The surface that the binder covers belongs to a phage head-tail adaptor, a protein of the kind that helps join a viral head to its tail; the chain used here may be only one domain of it. The patch is mixed. A helix offers acidic, basic and greasy side chains close together, neighbouring strands add aromatic and acidic ones, and loops fill the gaps. A binder therefore has to match charges as well as cover nonpolar ground.

Target sequence: MPFYKQGITDIPTYNDGKFRLFEICQTKTTNVIDYLKDTGKDIWFEELSISDRLKFEAEDRKKKITYKIRIPQIKEITSLNVVKIGNIYHKVYNTYHFTNKNGYKQTDLTLELYPRARLEEEINDKN

The binder is a nanobody, a single antibody domain that usually reaches its target through three loops, CDR1, CDR2 and CDR3. Residues in both proteins are numbered sequentially along the chain shown.

Starting nanobody: QVQLVESGGGLVQAGGSLRLSCAASGSISDFFLMGWYRQAPGKQREVVATSIGFKNTFYADSVKGRFTISRDNDKNTVDLQMNNLKPEDTADYYCRALSVSLPEGELDYWGQGTQVTVSS

A model of the two together, with the target as the first chain:
């Protein structure tokens, strides 16, 4: 009898939404300005619970955590990336790369509000 | 250019129920947070309930089990079902919606408020 090598229980699903991945870049002008370069990559995710929601609402902080999300593992995503969910831009605040109990490689992203994003096309007219 | 319009406030006896509704209108349709806050006379504004992202909700401890927030992203509405109301729930209730849009940055909108009075 052949051996069955795999269980099919607890297969990760990434159905809560998708994000567009951006890279933070800098202008080469005298006044250095951050801007977002579109990578063209869309990644589907699962939304995770935010354990510090009261902290987010109760304190006047410079950084506001917006989402915690789980994706298939992508080690290239760092705090130098921004993700767009719907029409809202979020900076990657933290990444956690791991293998879950069933052997699936995953990445958790903690996202924060990124309110002052400028797109590459908004500054390339100066060239 | 977003207006938040609250409705549903009023006077109700203790133990009663009210449903607050808030509609966002205007050019912005994508809010990562919509929620309800309240301010009683002589007190600071406090969070009552918020809906964040796709699956996260928050409730103040004082309203857990009695209040239910619901959000309709297609209509850009957020409702607060308030059951088993107590005199301590008497306050002005404010709708909030938070987004980010390029190039404006953070967009934090508040409604004008609706009064809820709970009599003994």
């Amino acid at each position: 009898m052949p051996f069955y090598k795999q269980g099919i229980t607890d297969i990760p699903t990434y159905n809560d939404g998708k994000f567009r991945l951006f890279e933070i870049c800098q202008t080469k002008t005298t006044n250095v300005i951050d801007y977002l370069k579109d990578t063209g990559k869309d990644i589907w995710f699962e939304e995770l619970s935010i354990s510090d929601r009261l902290k987010f609402e109760a304190e006047d902080r410079k950084k506001k955590i917006t989402y915690k999300i789980r994706i298939p593992q992508i080690k290239e995503i760092t705090s130098l990336n921004v993700v767009k969910i719907g029409n809202i831009y979020h900076k990657v605040y933290n990444t956690y790369h791991f293998t879950n109990k069933n052997g699936y490689k995953q990445t958790d992203l903690t996202l924060e509000l990124y309110p002052r994003a400028r797109l590459e096309e908004e500054i390339n007219d100066k060239n | 250019q977003v207006q938040l319009v609250e409705s549903g406030g009023g006077l109700v006896q203790a133990g009663g129920s009210l449903r607050l509704s808030c509609a966002a209108s205007g050019s912005i349709s994508d809010f990562f947070l919509m929620g309800w806050y309240r301010q009683a006379p002589g007190k600071q504004r406090e969070v009552v309930a918020t809906s964040i992202g796709f699956k996260n909700t928050f409730y103040a401890d004082s309203v857990k089990g009695r209040f239910t927030i619901s959000r309709d992203n297609d209509k850009n509405t957020v409702d607060l079902q308030m059951n088993n109301l107590k005199p301590e729930d008497t306050a002005d209730y404010y709708c909030r919606a938070l987004s980010v849009s390029l190039p404006e940055g953070e967009l934090d909108y508040w409604g004008q408020g609706t009064q809820v009075t709970v009599s003994s």

On the target, the helical part of the patch includes D52, K55, F56, A58 and E59. The strands contribute D16, F45, E47, T66, Y67, I88, Y89 and L113, and the loops include L48 to I50, R61, K64, G86, N87 and P115 to A117. Both chains have a K55, so each is named with its owner.

All structures and binding effects described here are computed estimates, and only experiments could confirm them. For the starting nanobody, the modelling gave no dependable docked arrangement, so its contacts cannot be stated. Each round tried a change on the current lead, which was replaced only when a variant ranked better.

Round 1: D30->E

D30 sits in CDR1 of the binder. Its contacts in the starting model were unknown. The mutation kept the negative charge and lengthened the side chain by one carbon.

The variant ranked about the same as the current lead, which stayed in place. E30 had no dependable contacts either. Since the two side chains carry the same charge, a small effect is unsurprising, though the model could not show why.

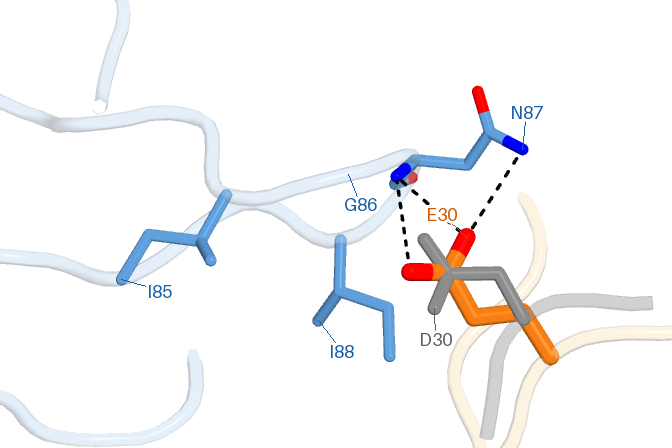
Close-up of D30->E near target residues G86, N87 and I88, with the old side chain in gray, the new one in orange and the target in blue. The close-ups each come from a single predicted structure, whose polar contacts are dashed; the text follows the consensus of the predictions, so the two can differ.

Round 2: N56->W/E106->V

Two binder loops changed at once. N56, in CDR2, went from a small polar side chain to a large aromatic one, and E106, in CDR3, exchanged its negative charge for a nonpolar side chain. Neither old residue had a contact that could be trusted.

This pair was predicted to bind less well, and the lead was kept. The docking remained unclear. One possible reason is the lost acid, as this target surface has several basic residues, but the two mutations were never separated here.

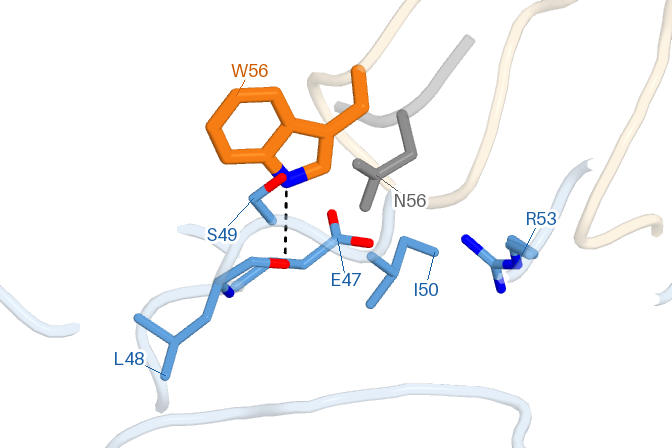
Close-up of N56->W near target residues E47, L48, S49 and I50.

Round 3: K55->R

Binder K55 lies in CDR2, beside N56. Its partners were still unresolved. Arginine preserves the positive charge but has a larger, flatter end group.

The variant ranked worse, so lysine stayed. With no reliable contacts for R55, the model offered no explanation; charge alone evidently did not make the two residues interchangeable in the prediction.

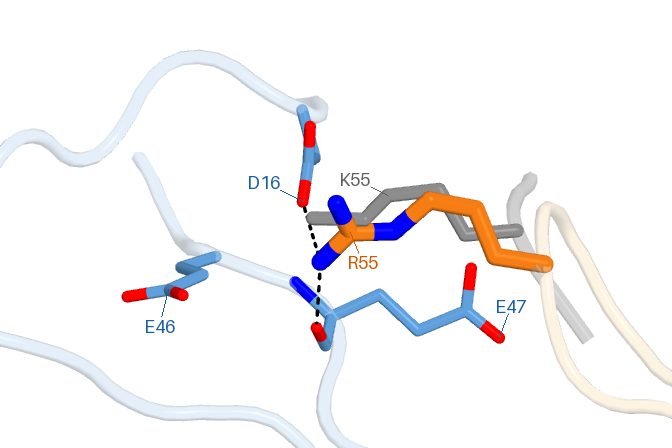
Close-up of the binder mutation K55->R near target residues D16, E46 and E47.

Round 4: L33->Y/F58->N

L33 is in CDR1 and F58 is at the end of CDR2. The first mutation replaced a nonpolar side chain with a larger aromatic one bearing a hydroxyl; the second replaced an aromatic ring with a small polar group. What the original pair touched was not known.

No clear change in ranking followed, and neither mutation was carried forward. This time, contacts could be read: Y33 lay against the target's F56, and N58 formed a hydrogen bond to the target's K55. Those contacts are chemically sensible, yet they do not explain why the predicted binding failed to move.

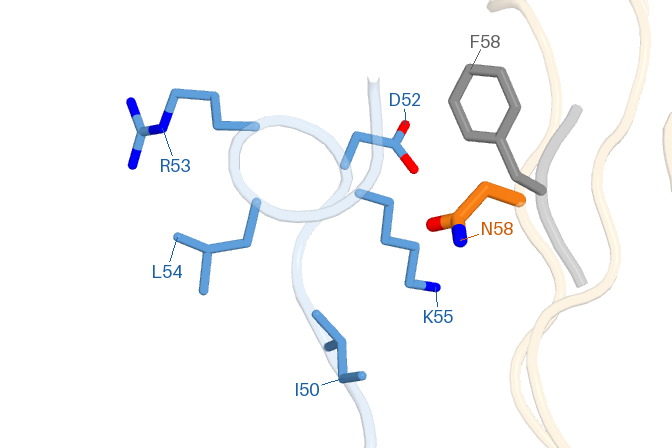
Close-up of F58->N near target residues D52 and K55.

Round 5: F54->R/N56->L

Both mutations fell in CDR2. F54 lost its aromatic ring for a long, positively charged side chain, while N56 lost its polar group for a nonpolar one. The starting contacts of both remained uncertain.

The double mutant was expected to be a weaker binder, and the current lead held. Neither new residue had a dependable partner. Placing a charge where a greasy side chain had been may have been costly, but the change at N56 could equally have contributed.

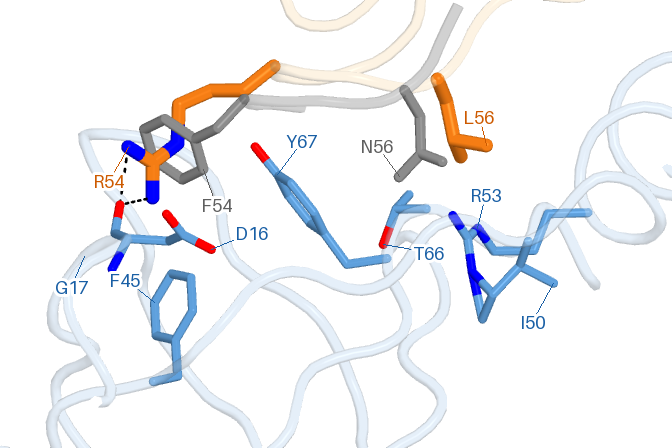
Close-up of F54->R/N56->L near target residues D16, F45, I50 and Y67.

Round 6: F54->Y/N56->R

The same two CDR2 positions changed again. Y54 kept an aromatic ring and added a hydroxyl, and R56 brought in a positive charge and much more length. The old residues still had no trusted contacts to compare.

Again the variant ranked worse, leaving the lead unchanged. The docking was no clearer than before. The added polarity at position 54 or the bulk and charge at position 56 might be responsible; the pair does not say which.

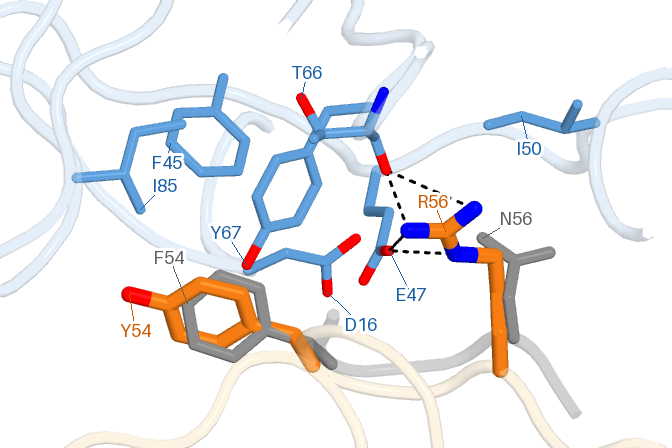
Close-up of F54->Y/N56->R near target residues D16, F45, E47 and Y67.

Round 7: N56->F/V100->G

N56 in CDR2 became aromatic, and V100 in CDR3 was cut back to glycine, which has no side chain beyond a hydrogen. The model had not established what either original residue touched.

The prediction favored the current lead over this weaker-ranked variant. No reliable contacts appeared for F56 or G100. Exchanging a polar side chain for a large nonpolar one is a plausible cost, as is removing the side chain at position 100, but their effects cannot be divided.

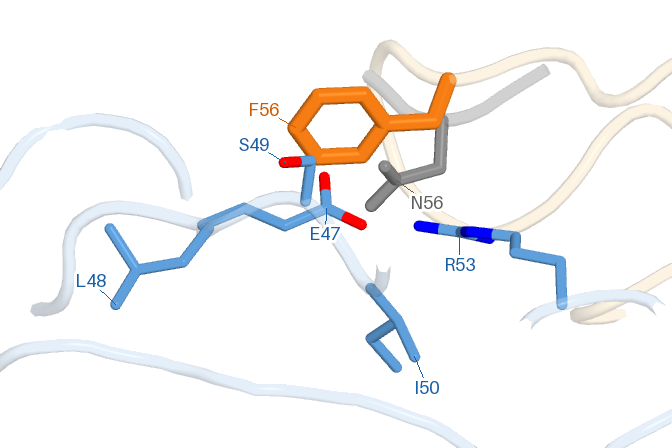
Close-up of N56->F near target residues E47, L48, S49 and I50.

Round 8: G105->S

G105 is in CDR3, next to E106. Its place at the interface was unresolved. Serine added a small polar side chain.

That single addition ranked worse, and glycine was retained. S105 had no dependable contact. Glycine gives a loop more freedom than serine does, so a loss of flexibility is one possible cause, though nothing in the contacts tests it.

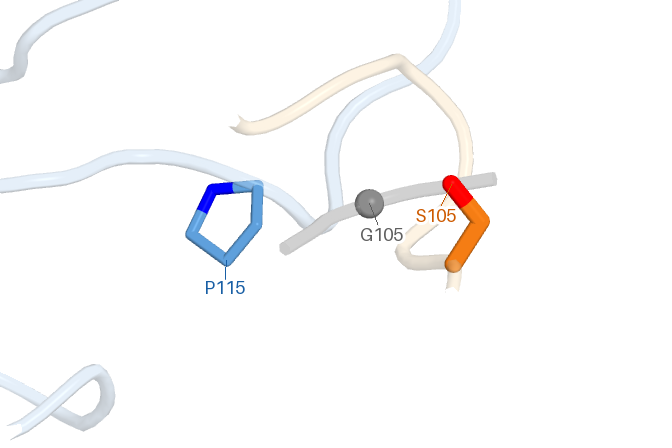
Close-up of G105->S near target residue P115.

Round 9: T50->V/V100->A

T50 belongs to CDR2 and V100 to CDR3. The first mutation removed a hydroxyl in favor of a nonpolar side chain of similar size; the second trimmed valine to the smaller alanine. Neither old residue had a known partner.

The result ranked far better, and both mutations were carried into the new current lead. The model now docked with enough confidence to read. A100 rested against target residues L113 and P115, whereas V50 had no lasting contact with the target. A smaller nonpolar side chain may suit the space beside L113, but the gain belongs to the pair, because neither mutation was tried alone.

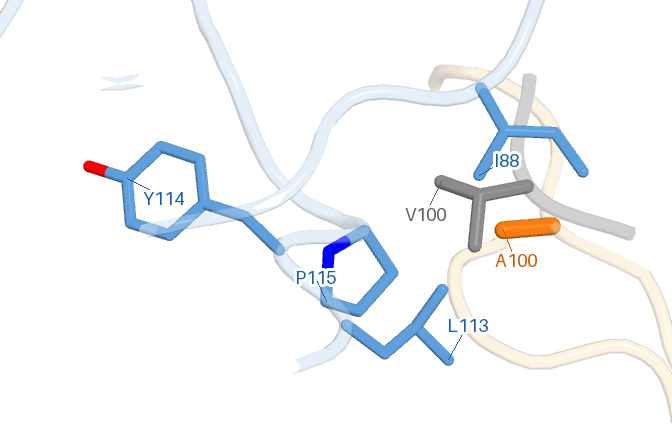
Close-up of V100->A near target residues I88, L113 and P115.

Round 10: L33->V/R96->Y

This round paired CDR1 with CDR3. In the current lead, R96 formed a salt bridge with the target's E59, while L33 had no consistent contact. The mutations shortened the nonpolar side chain at 33 and replaced the positive charge at 96 with an aromatic ring.

The double mutant fell far behind in the ranking and was dropped. A dependable docked arrangement was lost with it. Tyrosine cannot replace arginine's positive charge opposite E59, which is a likely part of the problem, although L33->V may have added to it.

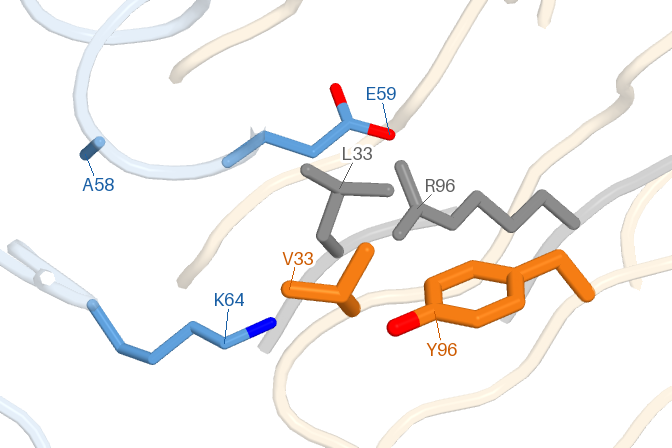
Close-up of L33->V/R96->Y near target residues A58, E59 and K64.

Round 11: F32->S/S101->V

F32, in CDR1, lay against target residues T66, I88 and L113. S101, in CDR3, only grazed the target's P115. One mutation removed a large aromatic side chain, and the other turned a small polar residue nonpolar.

Predicted binding was weaker, so the lead did not change. S32 kept only the contact with T66. V101 settled against the target's N87, and binder N56 gained a contact with I50. The likely cost was the nonpolar cover that F32 had given I88 and L113, with the caveat that S101->V came along.

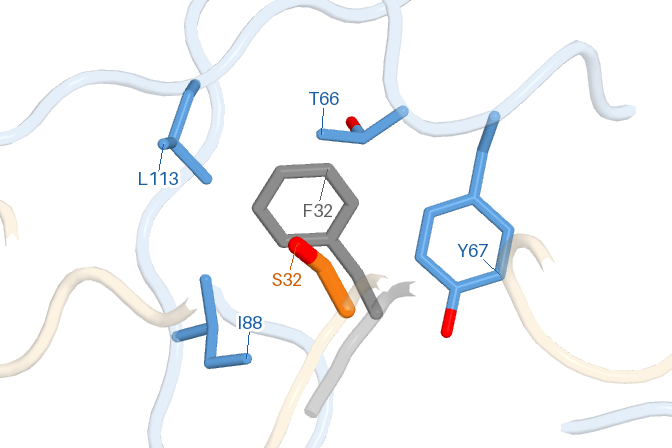
Close-up of F32->S near target residues T66, I88 and L113.

Round 12: D30->E

The mutation from the first round returned, now on a lead whose contacts could be read. D30 made a hydrogen bond to the backbone of the target's N87 and touched I88.

Once more, the ranking was essentially level, and aspartate stayed. E30 kept the hydrogen bond to N87's backbone, added one to its side chain, and lay against G86 and I88. Both acids could serve the same partner, which fits the lack of any clear difference.

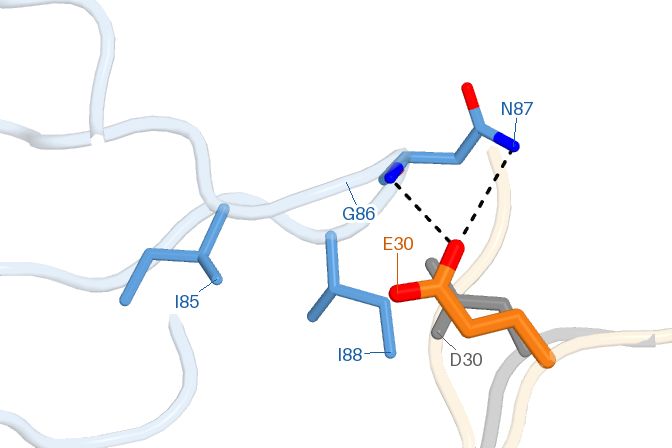
Close-up of D30->E on the later lead, near target residues G86, N87 and I88.

Round 13: F54->L

In CDR2, F54 lay against target residues F45, E47, Y67 and I85, and its backbone formed a hydrogen bond to E47. Leucine is still nonpolar but is smaller and has no ring.

The variant was expected to be a stronger binder and became the current lead. L54 touched D16 and F45 and kept the backbone hydrogen bond to E47. It had fewer side-chain neighbours than phenylalanine, so the contacts do not account for the improvement.

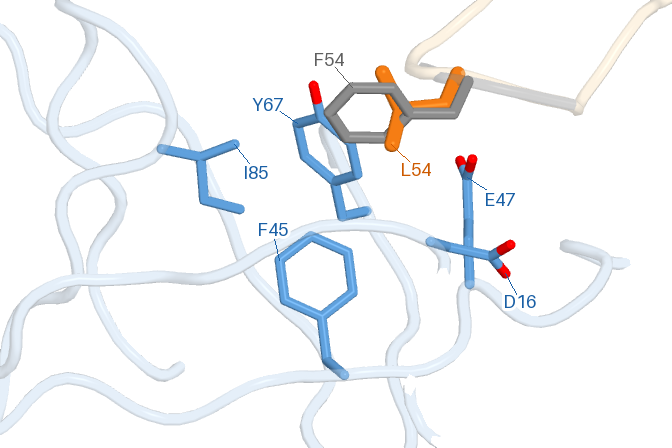
Close-up of F54->L near target residues D16, F45, E47, Y67 and I85.

Round 14: A100->Y

A100, inherited from the round that changed T50 and V100, lay in CDR3 against the target's L113. Tyrosine put a far larger aromatic side chain in its place.

The ranking dropped sharply, and alanine was kept. The model no longer gave a docked arrangement that could be trusted. Tyrosine's size is the likeliest difficulty, since this mutation was made alone at a position where alanine had already been accommodated.

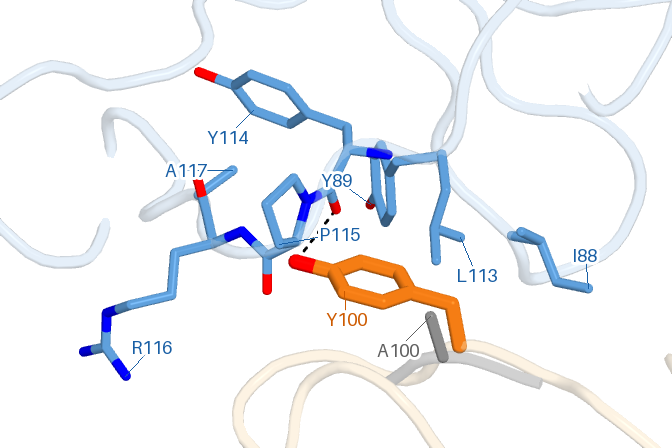
Close-up of A100->Y near target residues L113, P115, R116 and A117.

Round 15: D30->Y

D30 in CDR1 still made its hydrogen bond to the backbone of the target's N87 and touched N87 and I88. This mutation removed the acid and introduced a bulky aromatic ring.

Tyrosine was predicted to be much the weaker choice, and the lead stood. Y30 lay against G86 but lost the hydrogen bond to N87. Glutamate had kept that bond without a clear change in ranking, so losing the acidic group is a reasonable explanation.

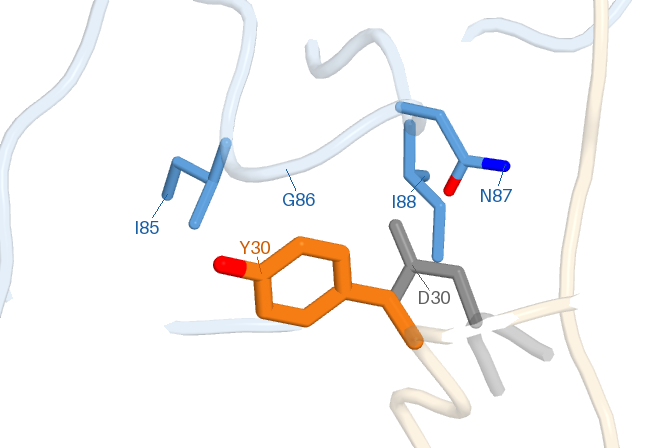
Close-up of D30->Y near target residues G86, N87 and I88.

Round 16: F58->L

F58, at the end of CDR2, made only slight contact with the target's D52. Leucine replaced its ring with a smaller nonpolar side chain.

The variant ranked far better and became the lead. L58 lay against the target's K55 and F56. Elsewhere, D30 gained a hydrogen bond to N87's side chain, F32 reached R61, and L33 touched E59. F32 lost I88, E106 lost its contact with K64, and R96 no longer sat near the like-charged K64. Better nonpolar contact with F56 probably helped, though the wider shifts may have mattered too.

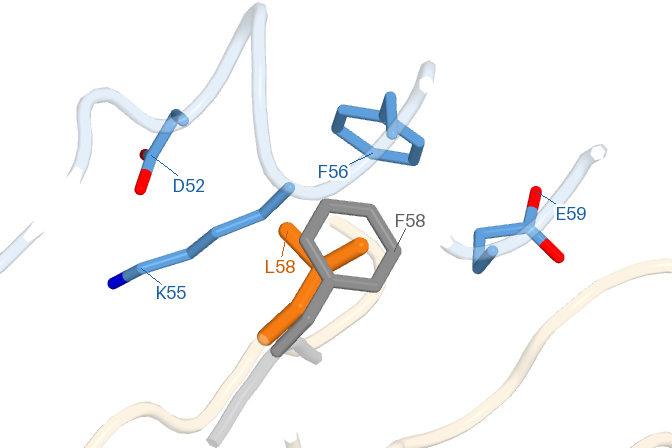
Close-up of F58->L near target residues D52, K55, F56 and E59.

The final design

The overall best was this last lead, carrying T50->V, V100->A, F54->L and F58->L. It ranked far better than the starting nanobody, and its docked arrangement was predicted with confidence.

Final nanobody: QVQLVESGGGLVQAGGSLRLSCAASGSISDFFLMGWYRQAPGKQREVVAVSIGLKNTLYADSVKGRFTISRDNDKNTVDLQMNNLKPEDTADYYCRALSASLPEGELDYWGQGTQVTVSS

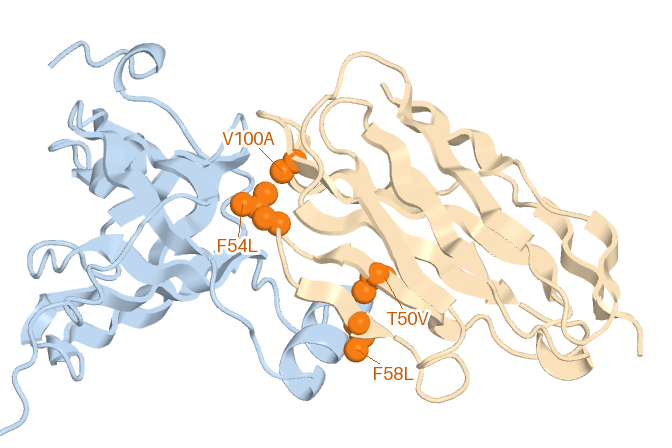
The whole final complex, with the target in pale blue, the binder in pale orange and the side chains that differ from the start as orange spheres.

What this target wants from a binder

The predictions favor an acid at binder position 30, where aspartate or glutamate can bond to the target's N87; tyrosine fared much worse. Nearby, an aromatic F32 covers R61, T66 and L113. Serine there ranked worse, but only alongside S101->V.

In CDR2, leucine is favored at 54 and 58. Binder K55 forms a salt bridge with the target's D16, and even arginine ranked worse there, although that test was made on the starting design. N56 bonds to E47 and to the backbones of L48 and I50. Large or nonpolar replacements all ranked worse, but always with a second mutation, so the case for asparagine is suggestive.

In CDR3, R96 pairs with the target's E59, and E106 pairs with R61 and K64. Keeping those charges looks wise, though both positions were tested only in pairs. Position 100 favors a small alanine beside L113: tyrosine was far worse alone, while glycine was worse in a pair. G105 is best left alone. L98 and L102 add nonpolar contacts that were never tested.

Overall, the predictions favor opposite charges facing the target's charged residues and compact nonpolar side chains near F56 and L113. They advise against bulk at position 100 and against losing the acid at position 30.